Side-chain swaps in a minibinder against excinuclease ABC subunit C

The target was excinuclease ABC subunit C from Bradyrhizobium.

Target sequence: MSFFVYILASKRNGTLYIGVTNDLARRVGEHKAKLIPGFTRQYDVTLLVNFETFESVLEARSREHSLKRWRRAWKFKLIEDLNPDWRDLTDELNALAT

Starting binder sequence: DEKEDRELRKLARKIRRYLRSSSRAGRDSKRARKLRIAWRAFTYKNQKKILKALKKYRKENGGKLNLKYLRAVFRRFKKRR

The predicted pose of the binder on its target:
């Protein structure tokens, strides 16, 4: 079973949300469908712009905690390292799972 | 130990830069995106194994990175995810 630390954005250089899940495709779909009350629904933060994969929930939670403490500019560089155009990765993620 | 980890981190940055900016027009944008998403789907443990294999491969090929070689290495590790 894999665990994912993911970053949602409202837009390029926009508001960021960091979360952890064991089912990334479903969780992103729930955010986009506004099924999760709170921050991402309130601020329309639904673009999947980055994720990292772990074998354990402890590793994933440790990474999530670390990233939440990072400076905003460092998170932007992390995203842009492999996603310079801030593309929504949802379709590519769903295609990989097939 | 610490020296190897530093070298692997440097290699990881070089691979990410290569995948990000590998700019064989159009074709690279689709192929590179496919490789970038596959890379993200590997756990950090498996990413480290891939980096060790690529370090050896680059050393034998004059330090070059090649999409063909990256695809071949990724394919070898896909069944272990």
């Amino acid at each position: 079973m894999s665990f994912f630390v993911y970053i949602l954005a409202s837009k390029r250089n926009g508001t960021l949300y960091i979360g952890v899940t064991n089912d990334l495709a479903r969780r992103v779909g729930e955010h986009k469908a506004k099924l999760i009350p709170g921050f991402t629904r309130q601020y329309d933060v639904t673009l999947l712009v980055n994720f990292e994969t772990f074998e354990s929930v402890l590793e994933a939670r440790s990474r999530e905690h670390s990233l939440k403490r990072w400076r905003r500019a460092w998170k932007f560089k992390l995203i842009e390292d492999l996603n310079p155009d801030w593309r929504d990765l949802t379709d590519e993620l769903n295609a990989l799972a097939t | 130990d610490e020296k190897e980890d530093r070298e692997l981190r440097k290699l990881a940055r070089k691979i990410r830069r290569y995948l990000r900016s590998s700019s064989r027009a159009g074709r690279d944008s689709k192929r590179a995106r496919k490789l970038r998403i596959a890379w993200r789907a590997f756990t950090y443990k498996n990413q480290k194994k891939i980096l060790k294999a690529l370090k050896k491969y680059r050393k034998e090929n004059g330090g070059k990175l090649n999409l063909k070689y990256l695809r071949a290495v990724f394919r070898r590790f896909k069944k272990r995810r």

All structures and outcomes described here were predicted by computer, and none was measured.

The first variant changed binder leucine 8 to arginine, arginine 40 to asparagine and alanine 41 to methionine. Leu8, in the first helix, had no steady contact. In the second helix, Arg40 hydrogen-bonded to target Asn50 and lay against Phe51, Leu82 and Leu89, while Ala41 only grazed the target. What these swaps did was boost predicted binding, and the variant became the parent, the design on which further swaps were made. Arg8 reached target Phe54, Asn40 hydrogen-bonded to the backbone of target Phe51, and Met41 settled against target Phe4 and Phe51. Covering those aromatic rings plausibly helped, though this variant could not apportion the credit.

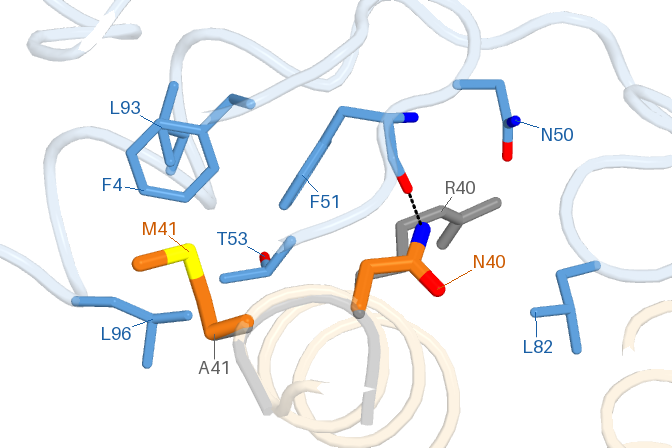
Arginine 40 to asparagine and alanine 41 to methionine near target Phe4, Asn50 and Phe51, with old side chains gray, new ones orange and target residues blue. Dashes in these pictures mark polar contacts in a single prediction; the discussion ignores those that don't recur across predictions.

Next came serine 22 to alanine, at a first-helix position with no lasting target contact. This swap yielded a tighter predicted binder, which became the new parent. Ala22 made no steady contact either, but binder Arg9 now rested on target Asp81, and binder Arg16 on target Leu82. Alanine suits a helix better than serine, so it may have steadied the helix carrying those arginines.

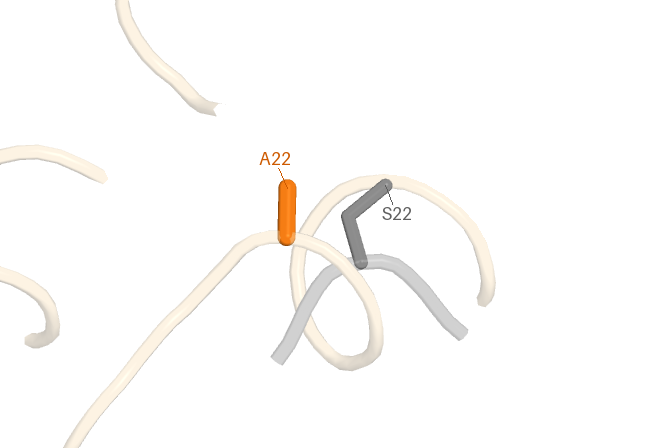
Serine 22 to alanine, with no target residue close enough to draw.

Aspartate 1 to serine altered the binder's first residue, which did not engage the target. Applied to the parent, the swap was predicted to be binding-neutral and was not kept. Ser1 also found no partner, which likely explains the indifference.

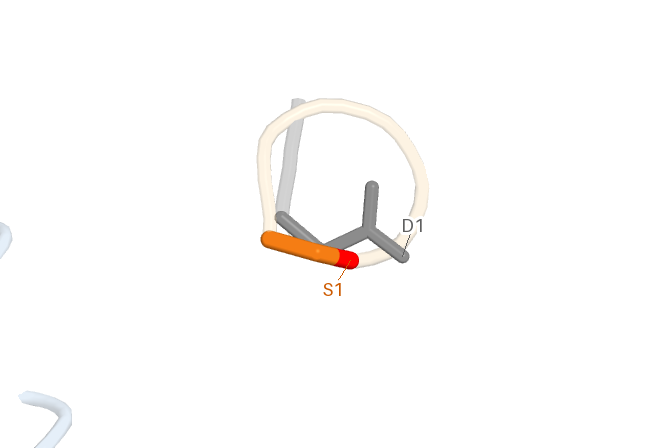
Aspartate 1 to serine, with no target residue close enough to draw.

Aspartate 5 to leucine replaced a first-helix residue that formed a salt bridge with target Arg63 and touched Trp70. The swap reduced predicted binding and was dropped. Leu5 lay against target Trp70 and Trp74, and binder Glu4 took over the bridge to Arg63, but binder Arg13 lost its bridge to target Asp81. The added hydrophobic contact apparently did not repay the rearrangement.

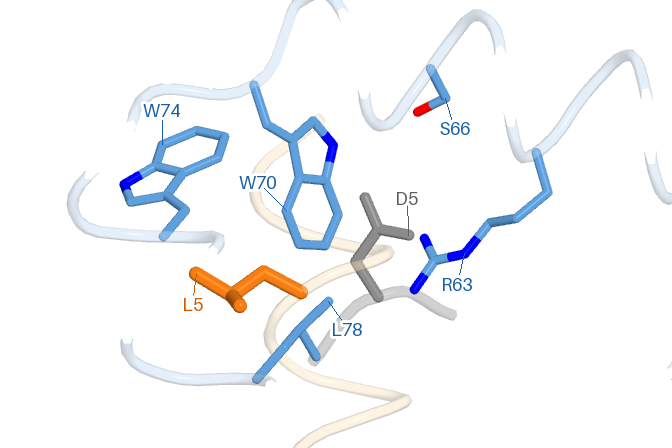
Aspartate 5 to leucine near target Arg63, Trp70 and Trp74.

Another variant combined arginine 8 to histidine, arginine 36 to methionine and isoleucine 37 to methionine. Arg8 touched target Phe54. In the second helix, Arg36 hydrogen-bonded to the backbone of target Leu82, and Ile37 sat among target Phe51, Leu89, Glu92 and Leu96. The swaps yielded a far looser predicted binder. All three new side chains kept their packing partners, but Met36 could not make the hydrogen bond, and binder Arg9 lost its salt bridge to target Asp81. These polar losses may have outweighed the packing.

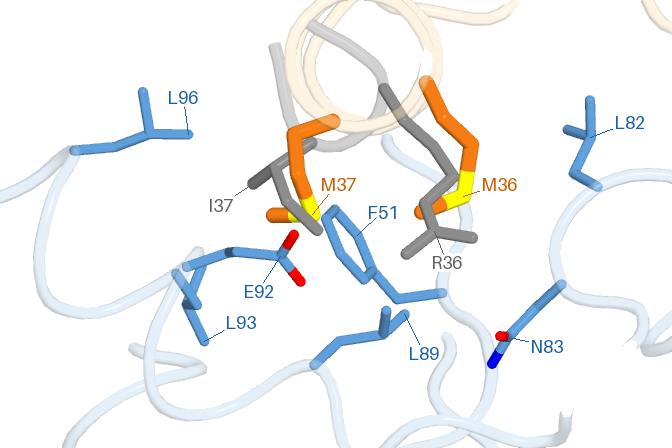
Isoleucine 37 to methionine and arginine 36 to methionine near target Phe51, Leu82 and Leu89.

Arginine 36 to glutamine was tried with asparagine 40 to threonine and threonine 43 to histidine. Arg36 and Asn40 bonded to the target backbone at Leu82 and Phe51, and Thr43, in a loop, rested on target Thr53, Phe54 and Glu55. Applied to the parent, the set strongly disfavored predicted binding. Both of those hydrogen bonds disappeared, and His43 left target Phe54 while bonding to Ser2. Losing the two anchors was a likely cost, although no swap was tested alone.

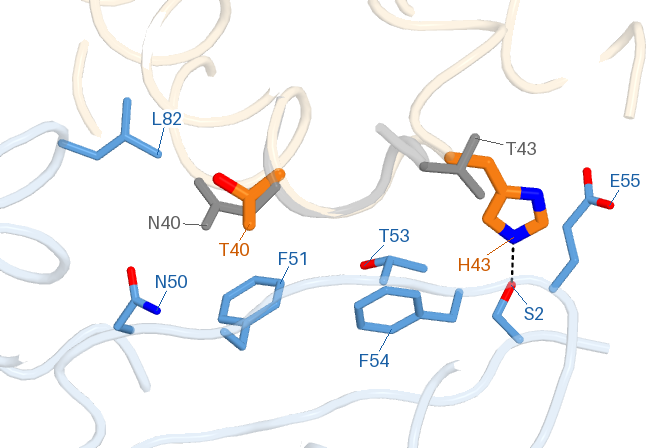
Threonine 43 to histidine and asparagine 40 to threonine near target Ser2, Phe51 and Thr53.

The following variant changed aspartate 5 to asparagine, alanine 38 to methionine and asparagine 40 back to arginine. Asp5 paired with target Arg63, Ala38 brushed target Leu96, and Asn40 bonded to target Phe51. Together the swaps left predicted binding about as it was, so the parent stayed. Asn5 kept target Trp70 but lost the salt bridge, Met38 leaned on Leu96, and Arg40 regained its original contacts. Gains and losses may have cancelled, and neither Asp5 nor Asn40 appeared indispensable in this combination.

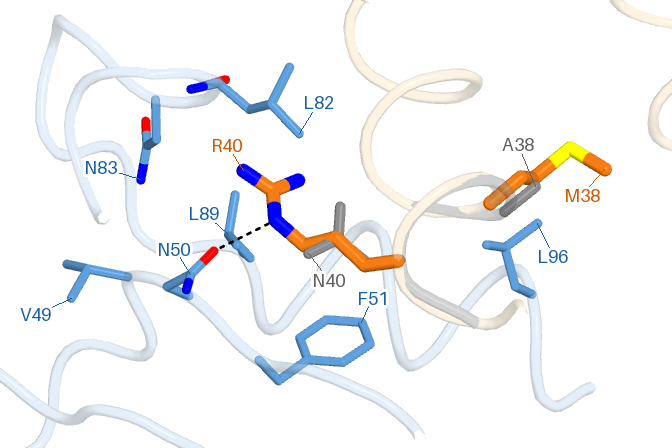
Asparagine 40 to arginine and alanine 38 to methionine near target Asn50, Phe51 and Leu96.

Alanine 38 to aspartate changed only the second-helix residue that brushed target Leu96. It yielded a far looser predicted binder. The variant could not be placed reliably on the target, so its contacts were unknown. A charge beside a hydrophobic patch is costly to strip of water, which could explain why aspartate fared badly where methionine had been tolerated alongside other swaps.

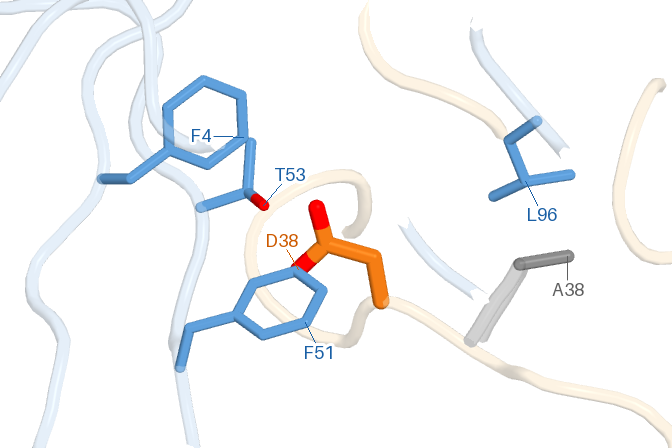
Alanine 38 to aspartate, laid onto the parent's pose, near target Phe4, Phe51 and Leu96.

Arginine 16 to alanine shortened a first-helix side chain that hydrogen-bonded to the backbone of target Asp81 and touched Leu82 and Pro84. The swap was binding-neutral in the prediction and was not carried forward. Ala16 hardly reached the target, which suggests that the arginine's contacts had added little net benefit.

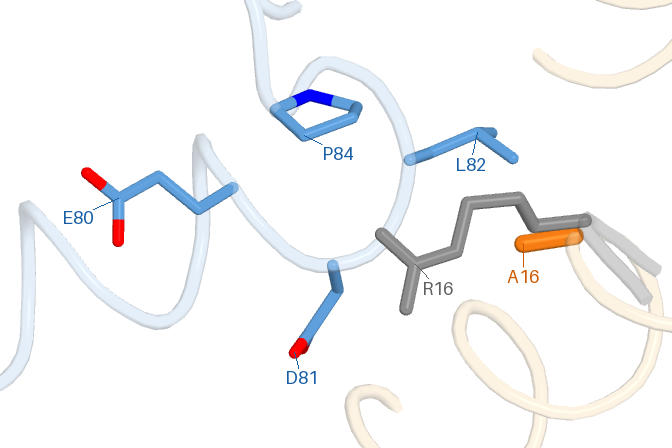
Arginine 16 to alanine near target Asp81, Leu82 and Pro84.

Threonine 43 to asparagine changed the loop residue lying along target Thr53, Phe54 and Glu55. What it did was reduce predicted binding. Asn43 hydrogen-bonded to Glu55 but gave up the packing. Threonine's branched shape was probably worth more than a bond for which water competes.

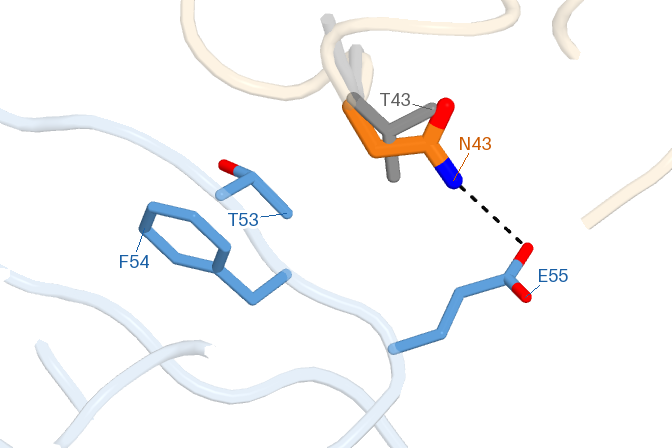
Threonine 43 to asparagine near target Thr53, Phe54 and Glu55.

Arginine 8 to alanine, arginine 9 to tyrosine and methionine 41 to arginine came together. Arg8 touched target Phe54, Arg9 touched target Lys77 and paired with Asp81, and Met41 covered target Phe4 and Phe51. The result was a far looser predicted binder. Ala8 lost contact, Tyr9 moved to target Trp70, and Arg41 lay on Phe51 and Leu96 without reaching Phe4. Lost salt bridges and a charge on a hydrophobic surface could both have contributed.

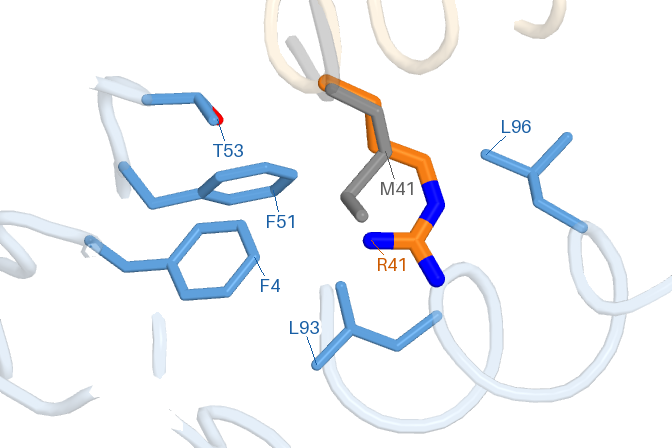
Methionine 41 to arginine near target Phe4, Phe51 and Leu96.

Isoleucine 37 to aspartate replaced the side chain nestled among target Phe51, Leu89, Glu92 and Leu96. Applied to the parent, it disfavored predicted binding. Asp37 gained a salt bridge to target Arg87, but it lost Phe51 and Leu96 and sat near the like charge of Glu92. The site seemed to value hydrophobic bulk above an ion pair.

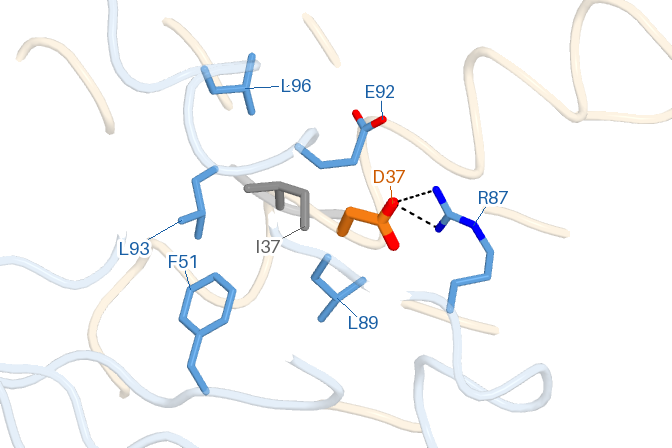
Isoleucine 37 to aspartate near target Phe51, Arg87 and Glu92.

Arginine 9 to histidine was joined by arginine 36 to isoleucine and asparagine 40 to isoleucine. The old residues made polar links to target Asp81, Leu82 and Phe51, respectively. These swaps sharply reduced predicted binding. No dependable bound arrangement emerged, so contacts could not explain the result, though isoleucine side chains cannot supply the former hydrogen bonds.

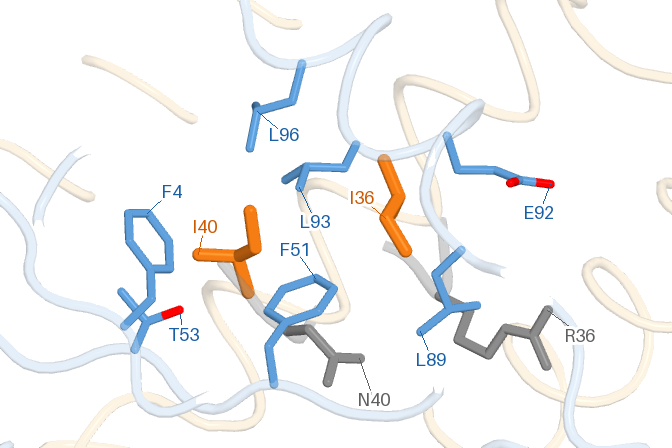
Asparagine 40 to isoleucine and arginine 36 to isoleucine, with target Phe51, Leu89 and Glu92.

Methionine 41 to alanine restored the starting residue at the position covering target Phe4 and Phe51. It yielded a looser predicted binder. Ala41 no longer reached Phe4 and only skimmed Phe51. This reversal isolated one of the first variant's swaps and supported the idea that methionine helped by spanning both rings.

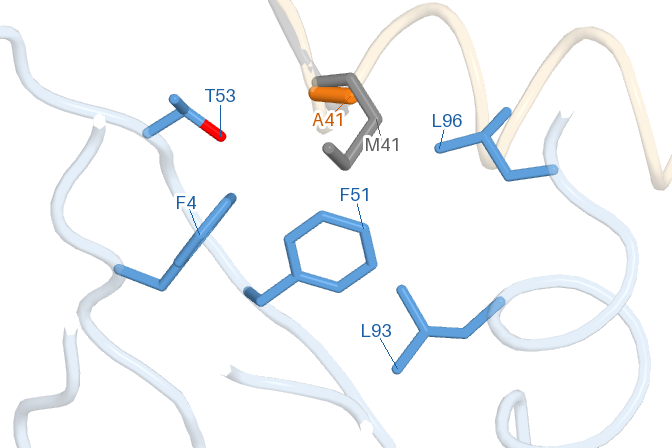
Methionine 41 to alanine near target Phe4 and Phe51.

The next variant carried arginine 8 to aspartate, isoleucine 15 to glutamine and isoleucine 37 to proline. Arg8 lay on target Phe54, Ile15 on target Leu82, and Ile37 in the patch around target Phe51. The combination strongly disfavored modelled binding. Asp8 paired with target Arg63 in place of binder Asp5, Gln15 lost contact, and Pro37 let go of target Phe51 and Leu89. Hydrophobic contact shrank, and proline may also have distorted the second helix.

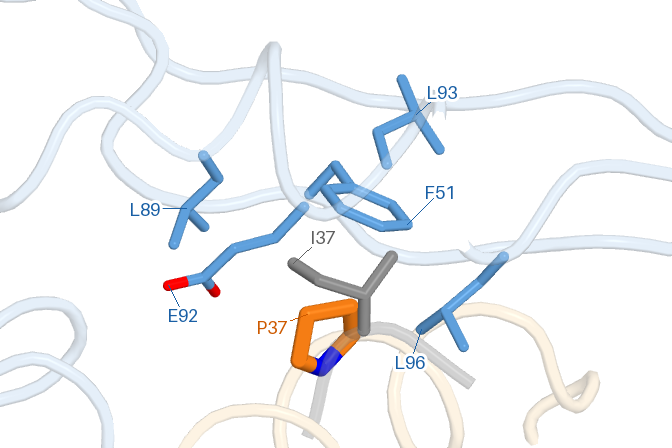
Isoleucine 37 to proline near target Phe51, Leu89 and Leu96.

Aspartate 5 to glutamine returned to the residue engaging target Arg63 and Trp70. What this swap did was greatly reduce predicted binding. Gln5 hydrogen-bonded to Arg63 but lost the charge pairing and Trp70, and binder Arg9 stopped resting on target Lys77 and Asp81. Charge alone seemed an incomplete explanation, since leucine cost less and asparagine was tolerated in combination. Both of those had kept Trp70.

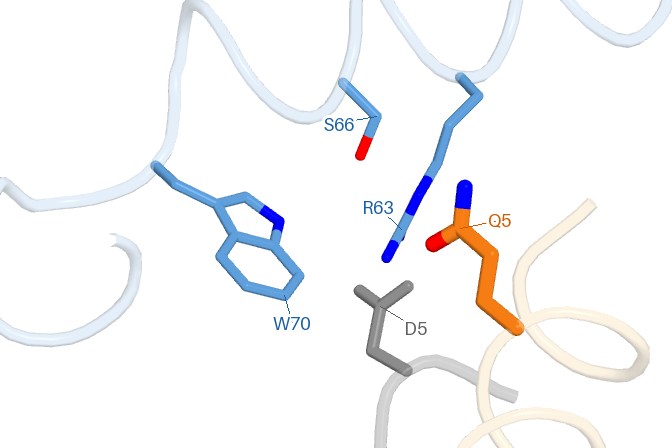
Aspartate 5 to glutamine near target Arg63, Ser66 and Trp70.

Aspartate 5 to valine was combined with arginine 8 to tyrosine and arginine 16 to glutamate. Asp5 engaged target Arg63 and Trp70, Arg8 touched target Phe54, and Arg16 bonded to target Asp81. The swaps yielded a looser predicted binder. Val5 met target Trp70 and Trp74, Tyr8 met target Glu52 and Arg63, and Glu16 made little contact. The resemblance to the leucine variant suggested a similar trade at position 5, though the other swaps could have mattered.

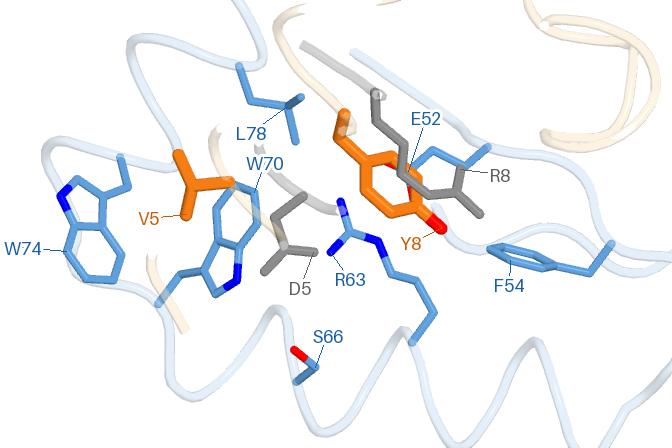
Arginine 8 to tyrosine and aspartate 5 to valine near target Glu52, Arg63, Trp70 and Trp74.

Another variant changed arginine 8 to tryptophan, arginine 9 to methionine and arginine 16 to tyrosine. Arg8 touched target Phe54, while Arg9 and Arg16 both engaged target Asp81. Applied to the parent, the set strongly disfavored predicted binding. Trp8 spread over target Glu52, Phe54 and Arg63, Met9 turned to target Trp70, and Tyr16 kept the old packing without the hydrogen bond. Because Arg16 had been expendable alone, the lost Arg9 salt bridge was a plausible but unproven cause.

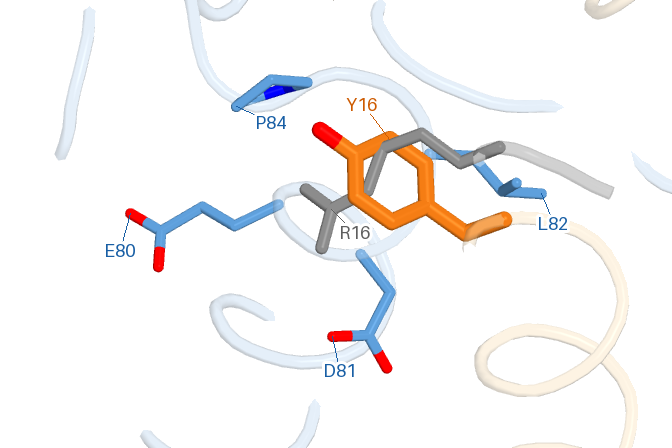
Arginine 16 to tyrosine near target Asp81, Leu82 and Pro84.

The best design overall was the second variant, carrying leucine 8 to arginine, serine 22 to alanine, arginine 40 to asparagine and alanine 41 to methionine. It was predicted to bind far better than the starting design, with a confidently modelled interface.

Final binder sequence: DEKEDRERRKLARKIRRYLRSASRAGRDSKRARKLRIAWNMFTYKNQKKILKALKKYRKENGGKLNLKYLRAVFRRFKKRR

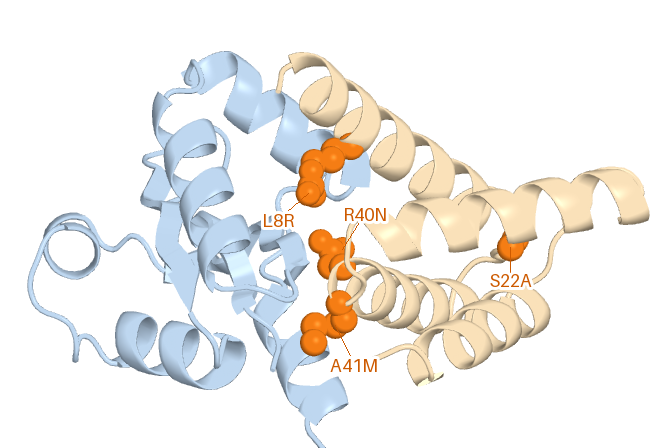
The whole final complex, with the target pale blue, the binder pale orange and side chains that differ from the start as orange spheres.

Against this target, the predictions favored hydrophobic cover over Phe4, Phe51, Leu89 and Leu96, supplied by a long methionine at binder position 41 and isoleucine at 37. They also favored threonine at 43, along target Thr53 to Glu55, and helix-friendly alanine at 22, away from the interface. At binder position 5 they favored aspartate, which both paired with target Arg63 and touched Trp70.

Support for other binder positions came only from combined swaps. It pointed to Arg9 opposite target Asp81, Arg8 on target Phe54, Ile15 on target Leu82, and hydrogen-bonding side chains at 36 and 40. Binder positions 1 and 16 tolerated smaller residues. The predictions disfavored aspartate at 37 or 38, shrinking residue 41, asparagine at 43, and most variants that traded the first helix's salt bridges for extra packing.